User: The target is a putative response regulator from Desulfuromonadia.

Target sequence: MAGTEEITMLLVEDNPDEEFLTRRVLKKFPALSRIDVVKDGVEALRYLTVAENRVPPRFVLLDLKLPRVDGVDVLREMRKREETRDIPVVVLTSSDHERDMEACGKLGAAHFLQKPLDAGRMSEVLNRLGIPARSA

Starting minibinder sequence: MSRRERRSGAKLTPRERRVFLLYLKMQVRRKGPENIDEREDFDEMFDILEVEGPKALAAARRLLRQAKEEVRRE

Co-folded model of the target and the binder:
């Protein structure tokens, strides 16, 4: 991957305080030049499927605990659709719930991170995704 | 442009206290209340919030006690 590429990621997170925490960690990585945020699964699916003139995000950081649409269901819908099925999904969860991890694994989640987001673990994930992970 | 202001640990804003409490509750749920490492777990939030010093540490300890109580009641 070229080292100067500008990268958009999507954060799916409904809680403004958790968004604040997560954004602060993500801002430590200059390669993530644009962080788009949606607040529920419906908005996530619309972002991923309706933006006719938008480049897909390089990856999605997905909170499983969302109103109206379970985060597992968001991942399931992404895997059904040609335009989204290959987008890497990093799952952010509040606990070590084996059921949710198993379901997301079967649906092809790329990585799992426990809340709260940690800069070191995020750096490791970015490296595995082929994204420059040098912090600012 | 503007210089970064240093906030004393005792003067966390209401939002900063709420976020710190949220973070600590997440750690208590993940690790258990007896396994919170003040150096590791507080240092992450001190870095994120750009605060430090003995007043920040005292505030963090009060928030940890609150986090443990709130998680227990869940």
């Amino acid at each position: 991957m070229a080292g100067t590429e500008e990268i958009t990621m999507l954060l799916v997170e409904d809680n403004p305080d958790e968004e604040f925490l997560t954004r602060r960690v993500l801002k430590k990585f200059p390669a993530l030049s644009r962080i788009d945020v949606v607040k529920d699964g419906v908005e996530a699916l619309r972002y991923l499927t309706v933006a006719e003139n938008r480049v897909p995000p390089r990856f999605v950081l997905l909170d499983l605990k969302l109103p109206r649409v379970d985060g597992v269901d968001v991942l399931r819908e992404m895997r059904k659709r040609e335009e989204t099925r290959d987008i890497p999904v990093v799952v952010l969860t509040s606990s070590d719930h084996e059921r949710d991890m198993e379901a997301c694994g079967k649906l092809g989640a790329a990585h799992f991170l426990q809340k709260p987001l940690d800069a070191g673990r995020m750096s490791e994930v970015l490296n595995r995704l082929g994204i420059p992970a040098r912090s600012a | 442009m503007s210089r970064r202001e240093r906030r004393s640990g005792a003067k966390l804003t209401p939002r900063e206290r709420r976020v710190f409490l949220l973070y600590l509750k997440m750690q208590v749920r993940r690790k258990g209340p007896e396994n919170i490492d003040e150096r590791e777990d507080f240092d992450e939030m001190f870095d994120i919030l750009e605060v430090e010093g003995p007043k920040a540490l005292a505030a963090a300890r009060r928030l940890l006690r609150q986090a443990k109580e709130e998680v227990r009641r869940e």

Model: All structures and binding effects discussed here are computed predictions, not measurements.

User: Is the binder change V19A affinity-enhancing, affinity-reducing or affinity-neutral?

Model: Affinity-enhancing, by prediction. The starting design has no reliable placement on the target, whereas this candidate settles with A19, in the binder's first helix, against target F20. The smaller side chain may let the helix approach that aromatic ring more closely than branched valine allows. V19A becomes part of the parent sequence, the best design so far.

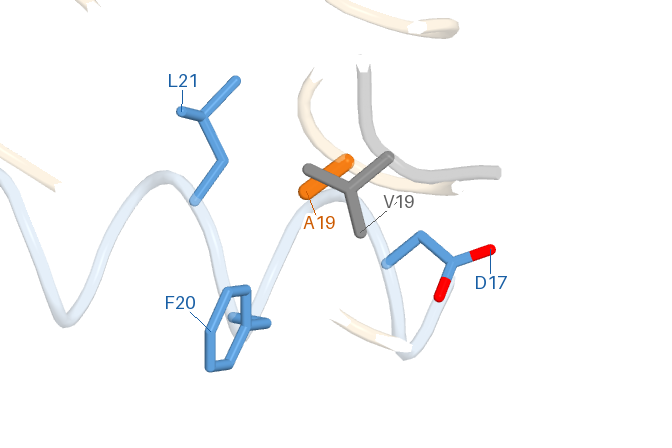
V19A beside target D17, F20 and L21, with the old side chain in gray, the new one in orange and target residues in blue. These views use one predicted model apiece and draw its polar contacts as dashes; the text goes by what most predictions agree on, which may be fewer bonds.

User: Where does the L22F candidate land relative to the parent sequence?

Model: Far below it in predicted binding. Binder L22, on the first helix, rests against target D17 and E18, and with phenylalanine there the binder has no dependable bound position. A rigid ring with no polar group may be a poor neighbour for two carboxylates. L22 stays.

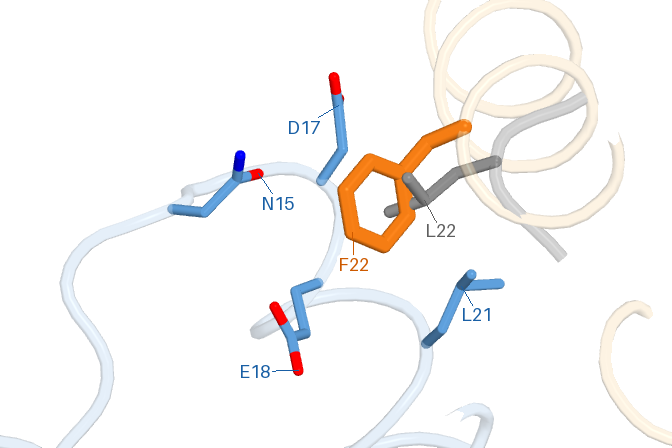
L22F with target N15, D17, E18 and L21.

User: What's the likely effect of R15Y?

Model: A large predicted loss in binding. Binder R15, in the first helix, forms a salt bridge with target D17 and lies against target F20. With tyrosine, no convincing complex emerges. The charge is gone, but the bulky ring could also fit badly where a flexible chain can adapt. The change is dropped.

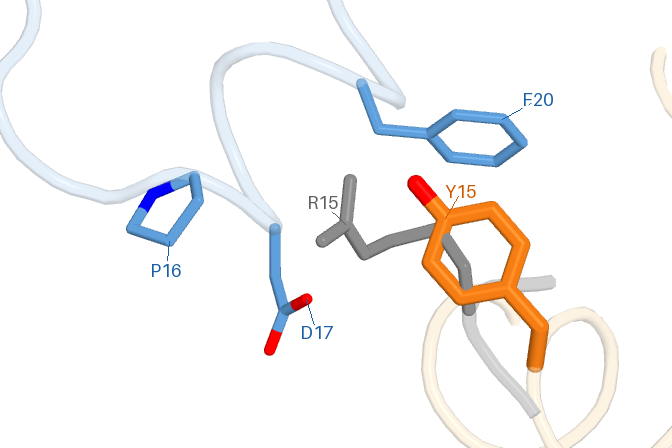
R15Y with target P16, D17 and F20.

User: How does the Y23L candidate compare with the parent sequence in affinity?

Model: It is predicted to fall far short. Y23, on the binder's first helix, sits against target P116, and the leucine version cannot be placed with confidence. Aromatic rings often pair well with proline rings, and leucine probably cannot supply the same flat surface. Y23 is kept.

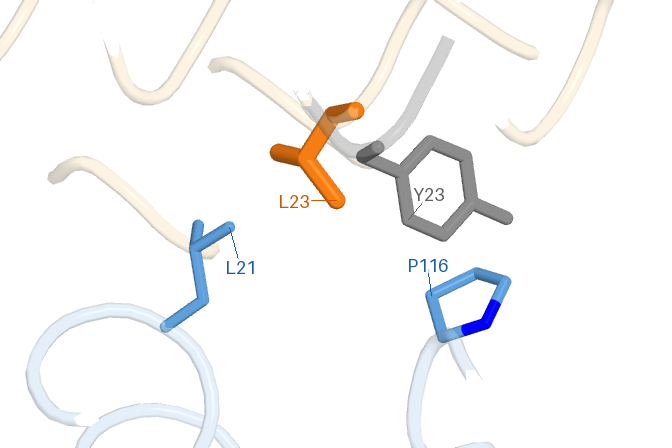
Y23L with target L21 and P116.

User: Does E16W make this a weaker binder?

Model: Yes, weaker in the predictions. Binder E16, in the first helix, both touches target F20 and makes a salt bridge with target R24. With tryptophan the binding mode becomes uncertain, which suggests that extra hydrophobic surface is no substitute for that charge pair. The parent sequence retains E16.

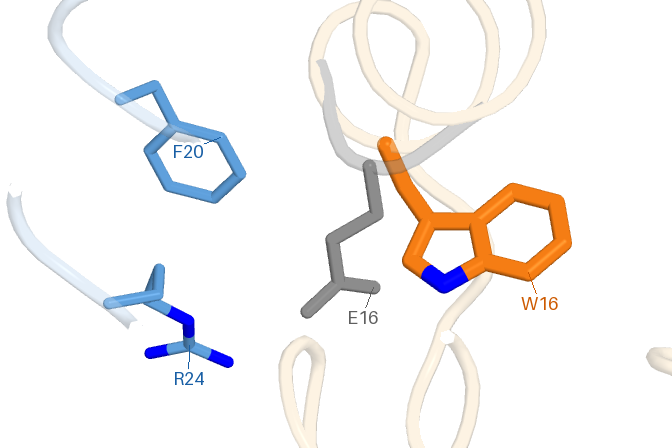
E16W with target F20 and R24.

User: If the R15Q candidate were built, would it beat the parent sequence at binding?

Model: Most likely yes, according to the predictions. Binder Q15 keeps the contact that arginine makes with target F20 but gives up the salt bridge to target D17, so that bridge appears dispensable. Together with the tyrosine result, this suggests that a slim, flexible side chain suits the position, though the contacts do not show why glutamine beats arginine. R15Q is carried forward.

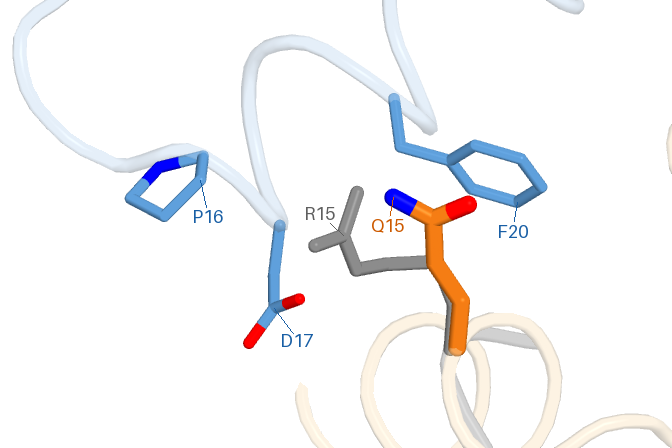
R15Q with target P16, D17 and F20.

User: How would you categorise R18S: enhancing, reducing or neutral for affinity?

Model: Affinity-reducing, as modelled. R18, on the binder's first helix, lies along target D17 and forms a salt bridge with it. Serine offers that residue only a hydrogen bond, probably too little to replace both the packing and the charge attraction. R18 remains.

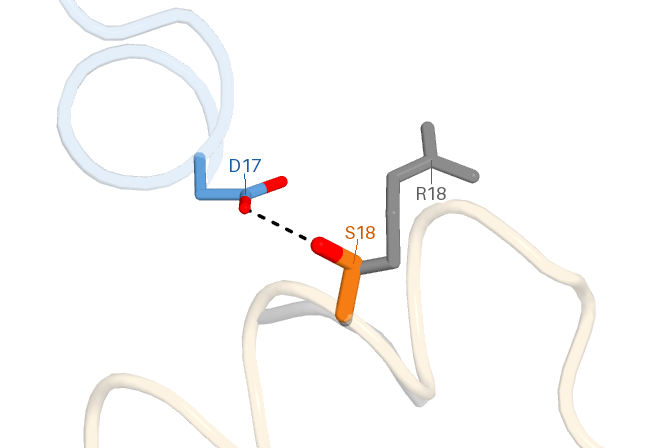
R18S with target D17.

User: Where does E5N land against the parent sequence?

Model: On par in predicted binding. Position 5 is in a loop near the start of the binder, and neither glutamate nor asparagine keeps a consistent contact with the target, so the lost charge seems to matter little. The change is not adopted.

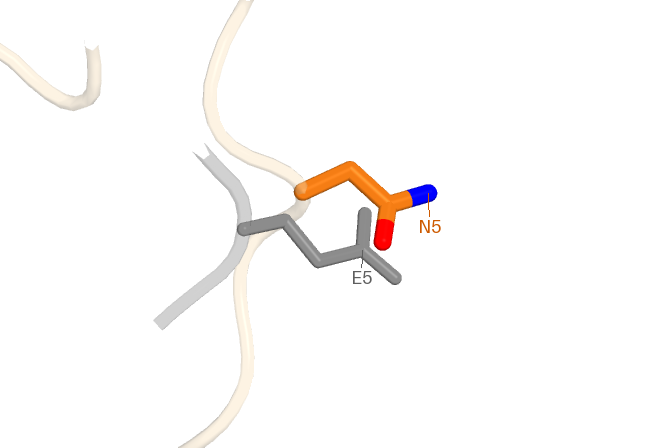
E5N, with no target residue near enough to be drawn.

User: What effect is L49R likely to have?

Model: A loss in binding is expected. L49, in the binder's second helix, contacts target F20 and makes a backbone hydrogen bond to target R24, while arginine holds no lasting contact. Binder M45 picks up a backbone hydrogen bond to target R24, but binder R18 and E44 lose their packing against target D17 and D118, respectively, and binder D47 loses its salt bridge to target K28. A positive charge near this partly hydrophobic, partly basic surface may unsettle the wider interface. L49 stays.

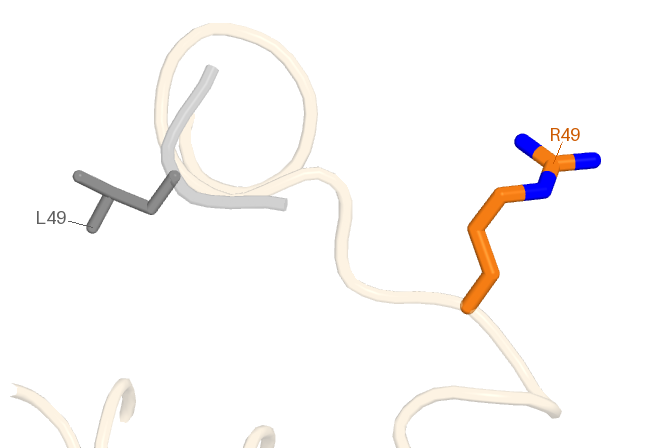
L49R, with the old binder overlaid on the new pose and no target residue close enough to be drawn.

User: How does the affinity of the E50N candidate compare with that of the parent sequence?

Model: It falls short in the predictions. E50, in a binder loop, forms a salt bridge with target K27, whereas asparagine only grazes target R24. Binder E44 also loses its packing against target D118. This basic stretch of the target probably prefers an acidic partner, and E50 is retained.

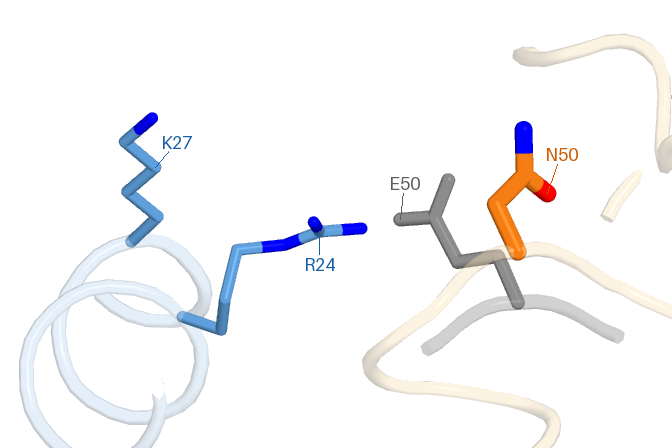
E50N with target R24 and K27.

User: Does R18M+E44V weaken binding?

Model: Yes, it is predicted to be much weaker. Binder R18 has its packing and salt bridge with target D17. Binder E44, on the second helix, sits against target D118 despite their like charges and hydrogen-bonds to the backbone of target A119. With both made hydrophobic, no reliable complex is found. Losing these polar links is a plausible cause, but neither change can be blamed individually. Both are discarded.

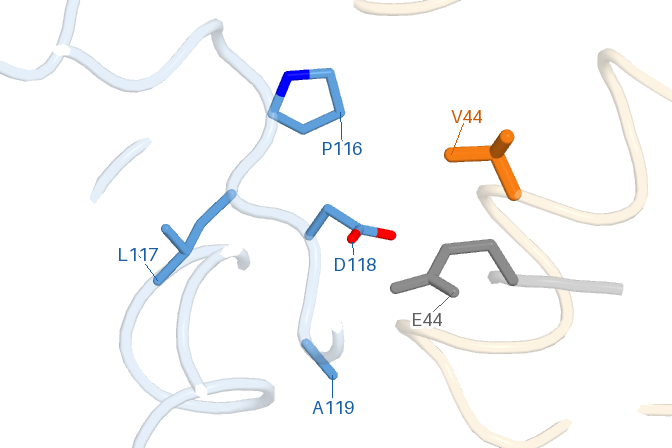
E44V with target P116, L117, D118 and A119.

User: Would an L22Y candidate, once built, beat the parent sequence?

Model: Most likely yes, on computed binding. In the current parent sequence, L22 touches target D17, E18 and L21. Tyrosine lies against target N15, D17 and E18 and adds a hydrogen bond to E18. Since phenylalanine fares so badly, albeit in an earlier parent sequence, the hydroxyl is probably what makes a ring suit this acidic patch.

Elsewhere, binder R4 gains contact with target K28 and binder E44 with target P116, while binder R7 comes near the like-charged target R24. Binder M26 loses contact with target E18, K115 and P116. L22Y joins the parent sequence.

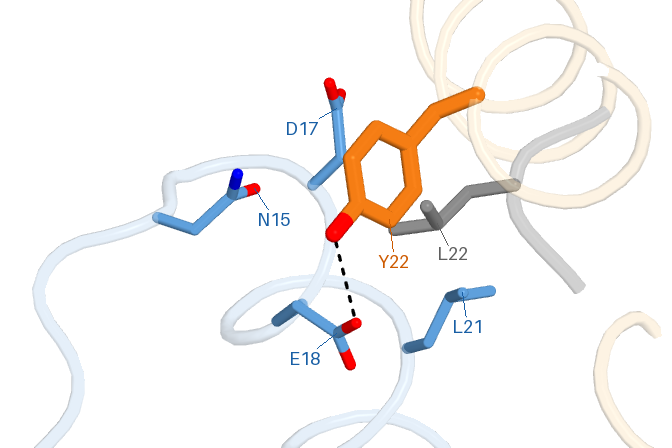
L22Y with target N15, D17, E18 and L21.

User: Is Y22H+E44K affinity-enhancing, affinity-reducing or neutral?

Model: Affinity-enhancing, by prediction. Binder H22 gives up tyrosine's contact with target N15 but still rests on target D17 and E18 and keeps the hydrogen bond to E18. Binder E44 touches target P116, whereas K44 has no stable partner. The smaller polar ring may fit better, or lysine may ease repulsion near target D118, but the changes come together and neither can take the credit. Both are carried forward.

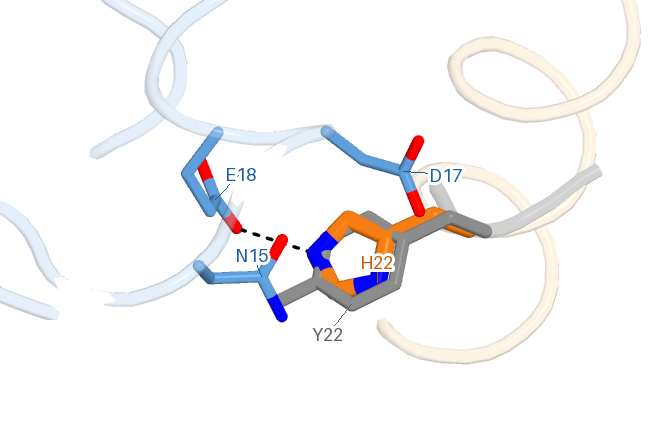
Y22H with target N15, D17 and E18.

User: Where does R30E stand relative to the parent sequence?

Model: Level with it in modelled binding. R30, in the binder's first helix, only brushes target S95, and glutamate makes similarly faint contact with target S94 and S95. The sign of the charge seems unimportant at this edge of the interface. R30 stays.

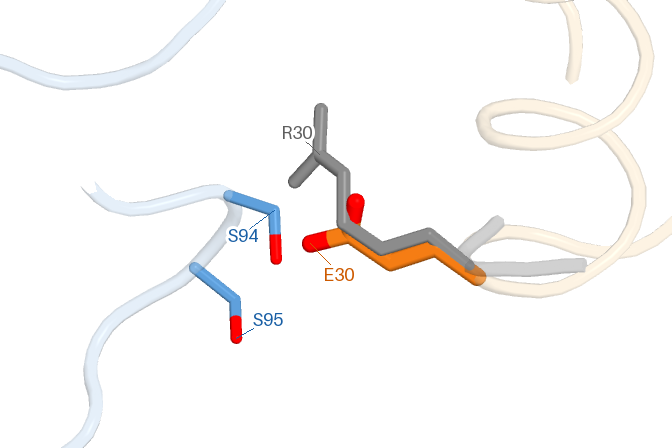
R30E with target S94 and S95.

User: What's the likely effect of E5N on the present parent sequence?

Model: No real change in predicted binding. E5 has no persistent target contact from its binder loop, and asparagine just skims target A136, apparently too lightly to matter. E5 is kept.

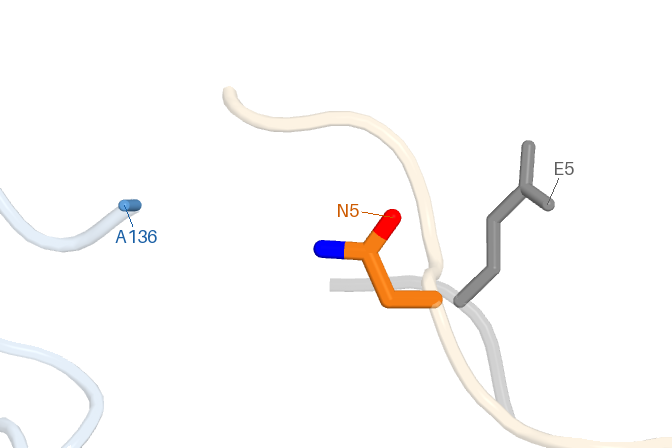
E5N with target A136.

User: How does K55E compare with the parent sequence in affinity?

Model: The predictions put them close together. Position 55 lies in the binder's third helix, where neither lysine nor glutamate steadily engages the target, which fits the lack of response to a charge reversal. The change is left out.

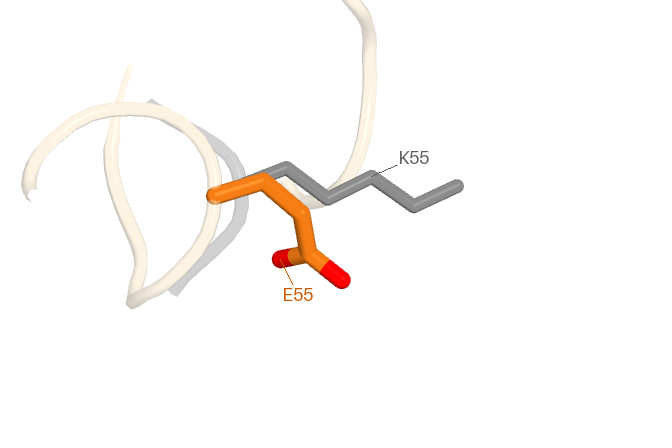
K55E, with no target residue within drawing range.

User: Does R30G make the binder weaker?

Model: Yes, far weaker as modelled. Binder R30's light touch on target S95 disappears, and the binder shifts on the target. Binder M45 and I48 lose their packing against target P116 and R24, respectively, and binder D47 loses its backbone hydrogen bond to target K28. Because glutamate is tolerated here, the likelier cause is glycine's flexibility destabilising the first helix, rather than the missing positive charge. R30 remains.

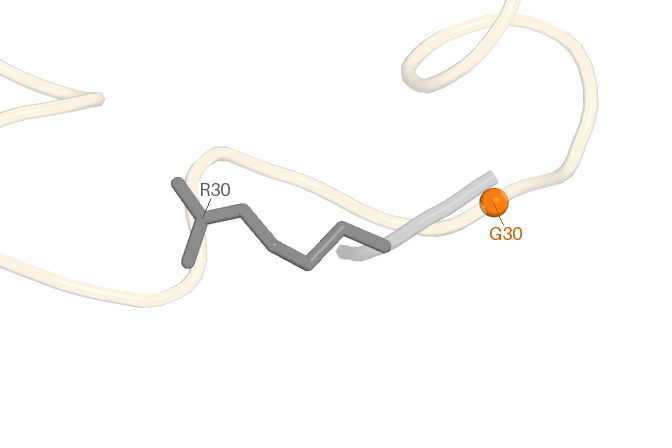
R30G, with the old binder overlaid on the new pose and no target residue near enough to be drawn.

User: Assuming the E50D candidate were built, would it beat the parent sequence?

Model: Probably not; they are predicted to be even. In this parent sequence, loop residue E50 rests against target K28, and aspartate forms a salt bridge with the same lysine. Set beside the loss with asparagine, this suggests that negative charge matters more here than side-chain length. E50 stays.

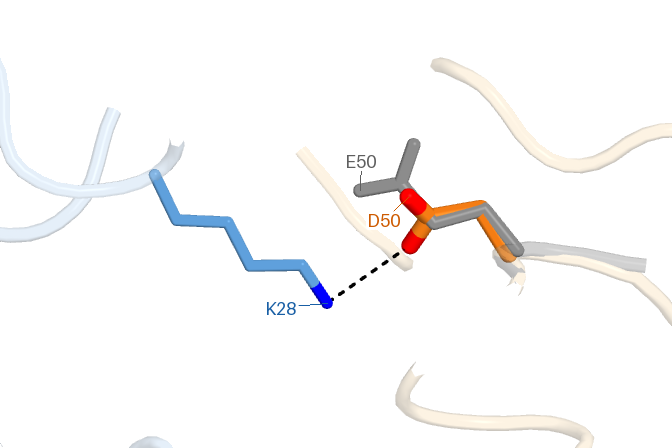
E50D with target K28.

User: Which design is best overall, and what does this target want from a binder?

Model: The best carries R15Q+V19A+L22H+E44K relative to the start. Its predicted binding is far better, and its interface is modelled with confidence.

Final sequence: MSRRERRSGAKLTPQERRAFLHYLKMQVRRKGPENIDEREDFDKMFDILEVEGPKALAAARRLLRQAKEEVRRE

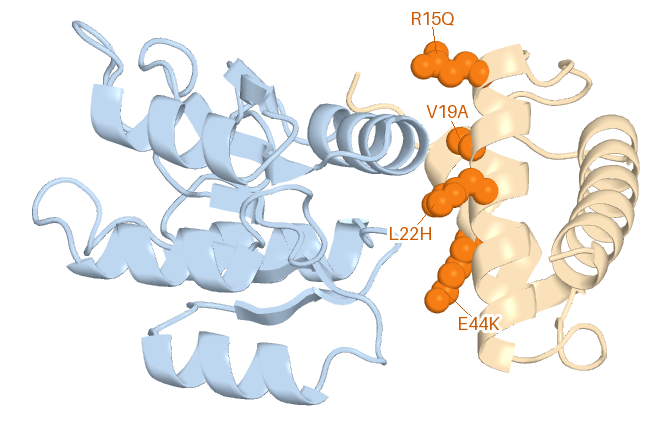
The whole final complex, with the target in pale blue, the binder in pale orange and side chains that differ from the start as orange spheres.

The predictions favor a first helix that fits closely over target F20 and L21, with a small alanine at binder position 19 and a flexible, neutral glutamine at 15. Binder E16 adds packing on target F20 and a salt bridge to target R24, while aromatic binder Y23 covers target P116. At binder position 22, they favor a ring that can hydrogen-bond to target E18, either tyrosine or histidine, the latter seen only alongside E44K.

On the second helix, hydrophobic binder M45 and I48 meet target L21 and P116, with I48 also reaching target R24 and V25, though neither position is varied. Binder D47 and L49 make backbone hydrogen bonds to target K28 and R24, respectively. An acidic residue of either length is favored at binder position 50, beside the target's lysines.

The predictions argue against tyrosine at binder position 15, tryptophan at 16, phenylalanine at 22, leucine at 23, arginine at 49 and asparagine at 50. They also favor keeping binder R18, although it is not among the final contacts. Binder positions 5, 30 and 55 tolerate the charge changes tried, but glycine at 30 is best avoided, probably because even a residue at the rim must support the helix that carries the interface.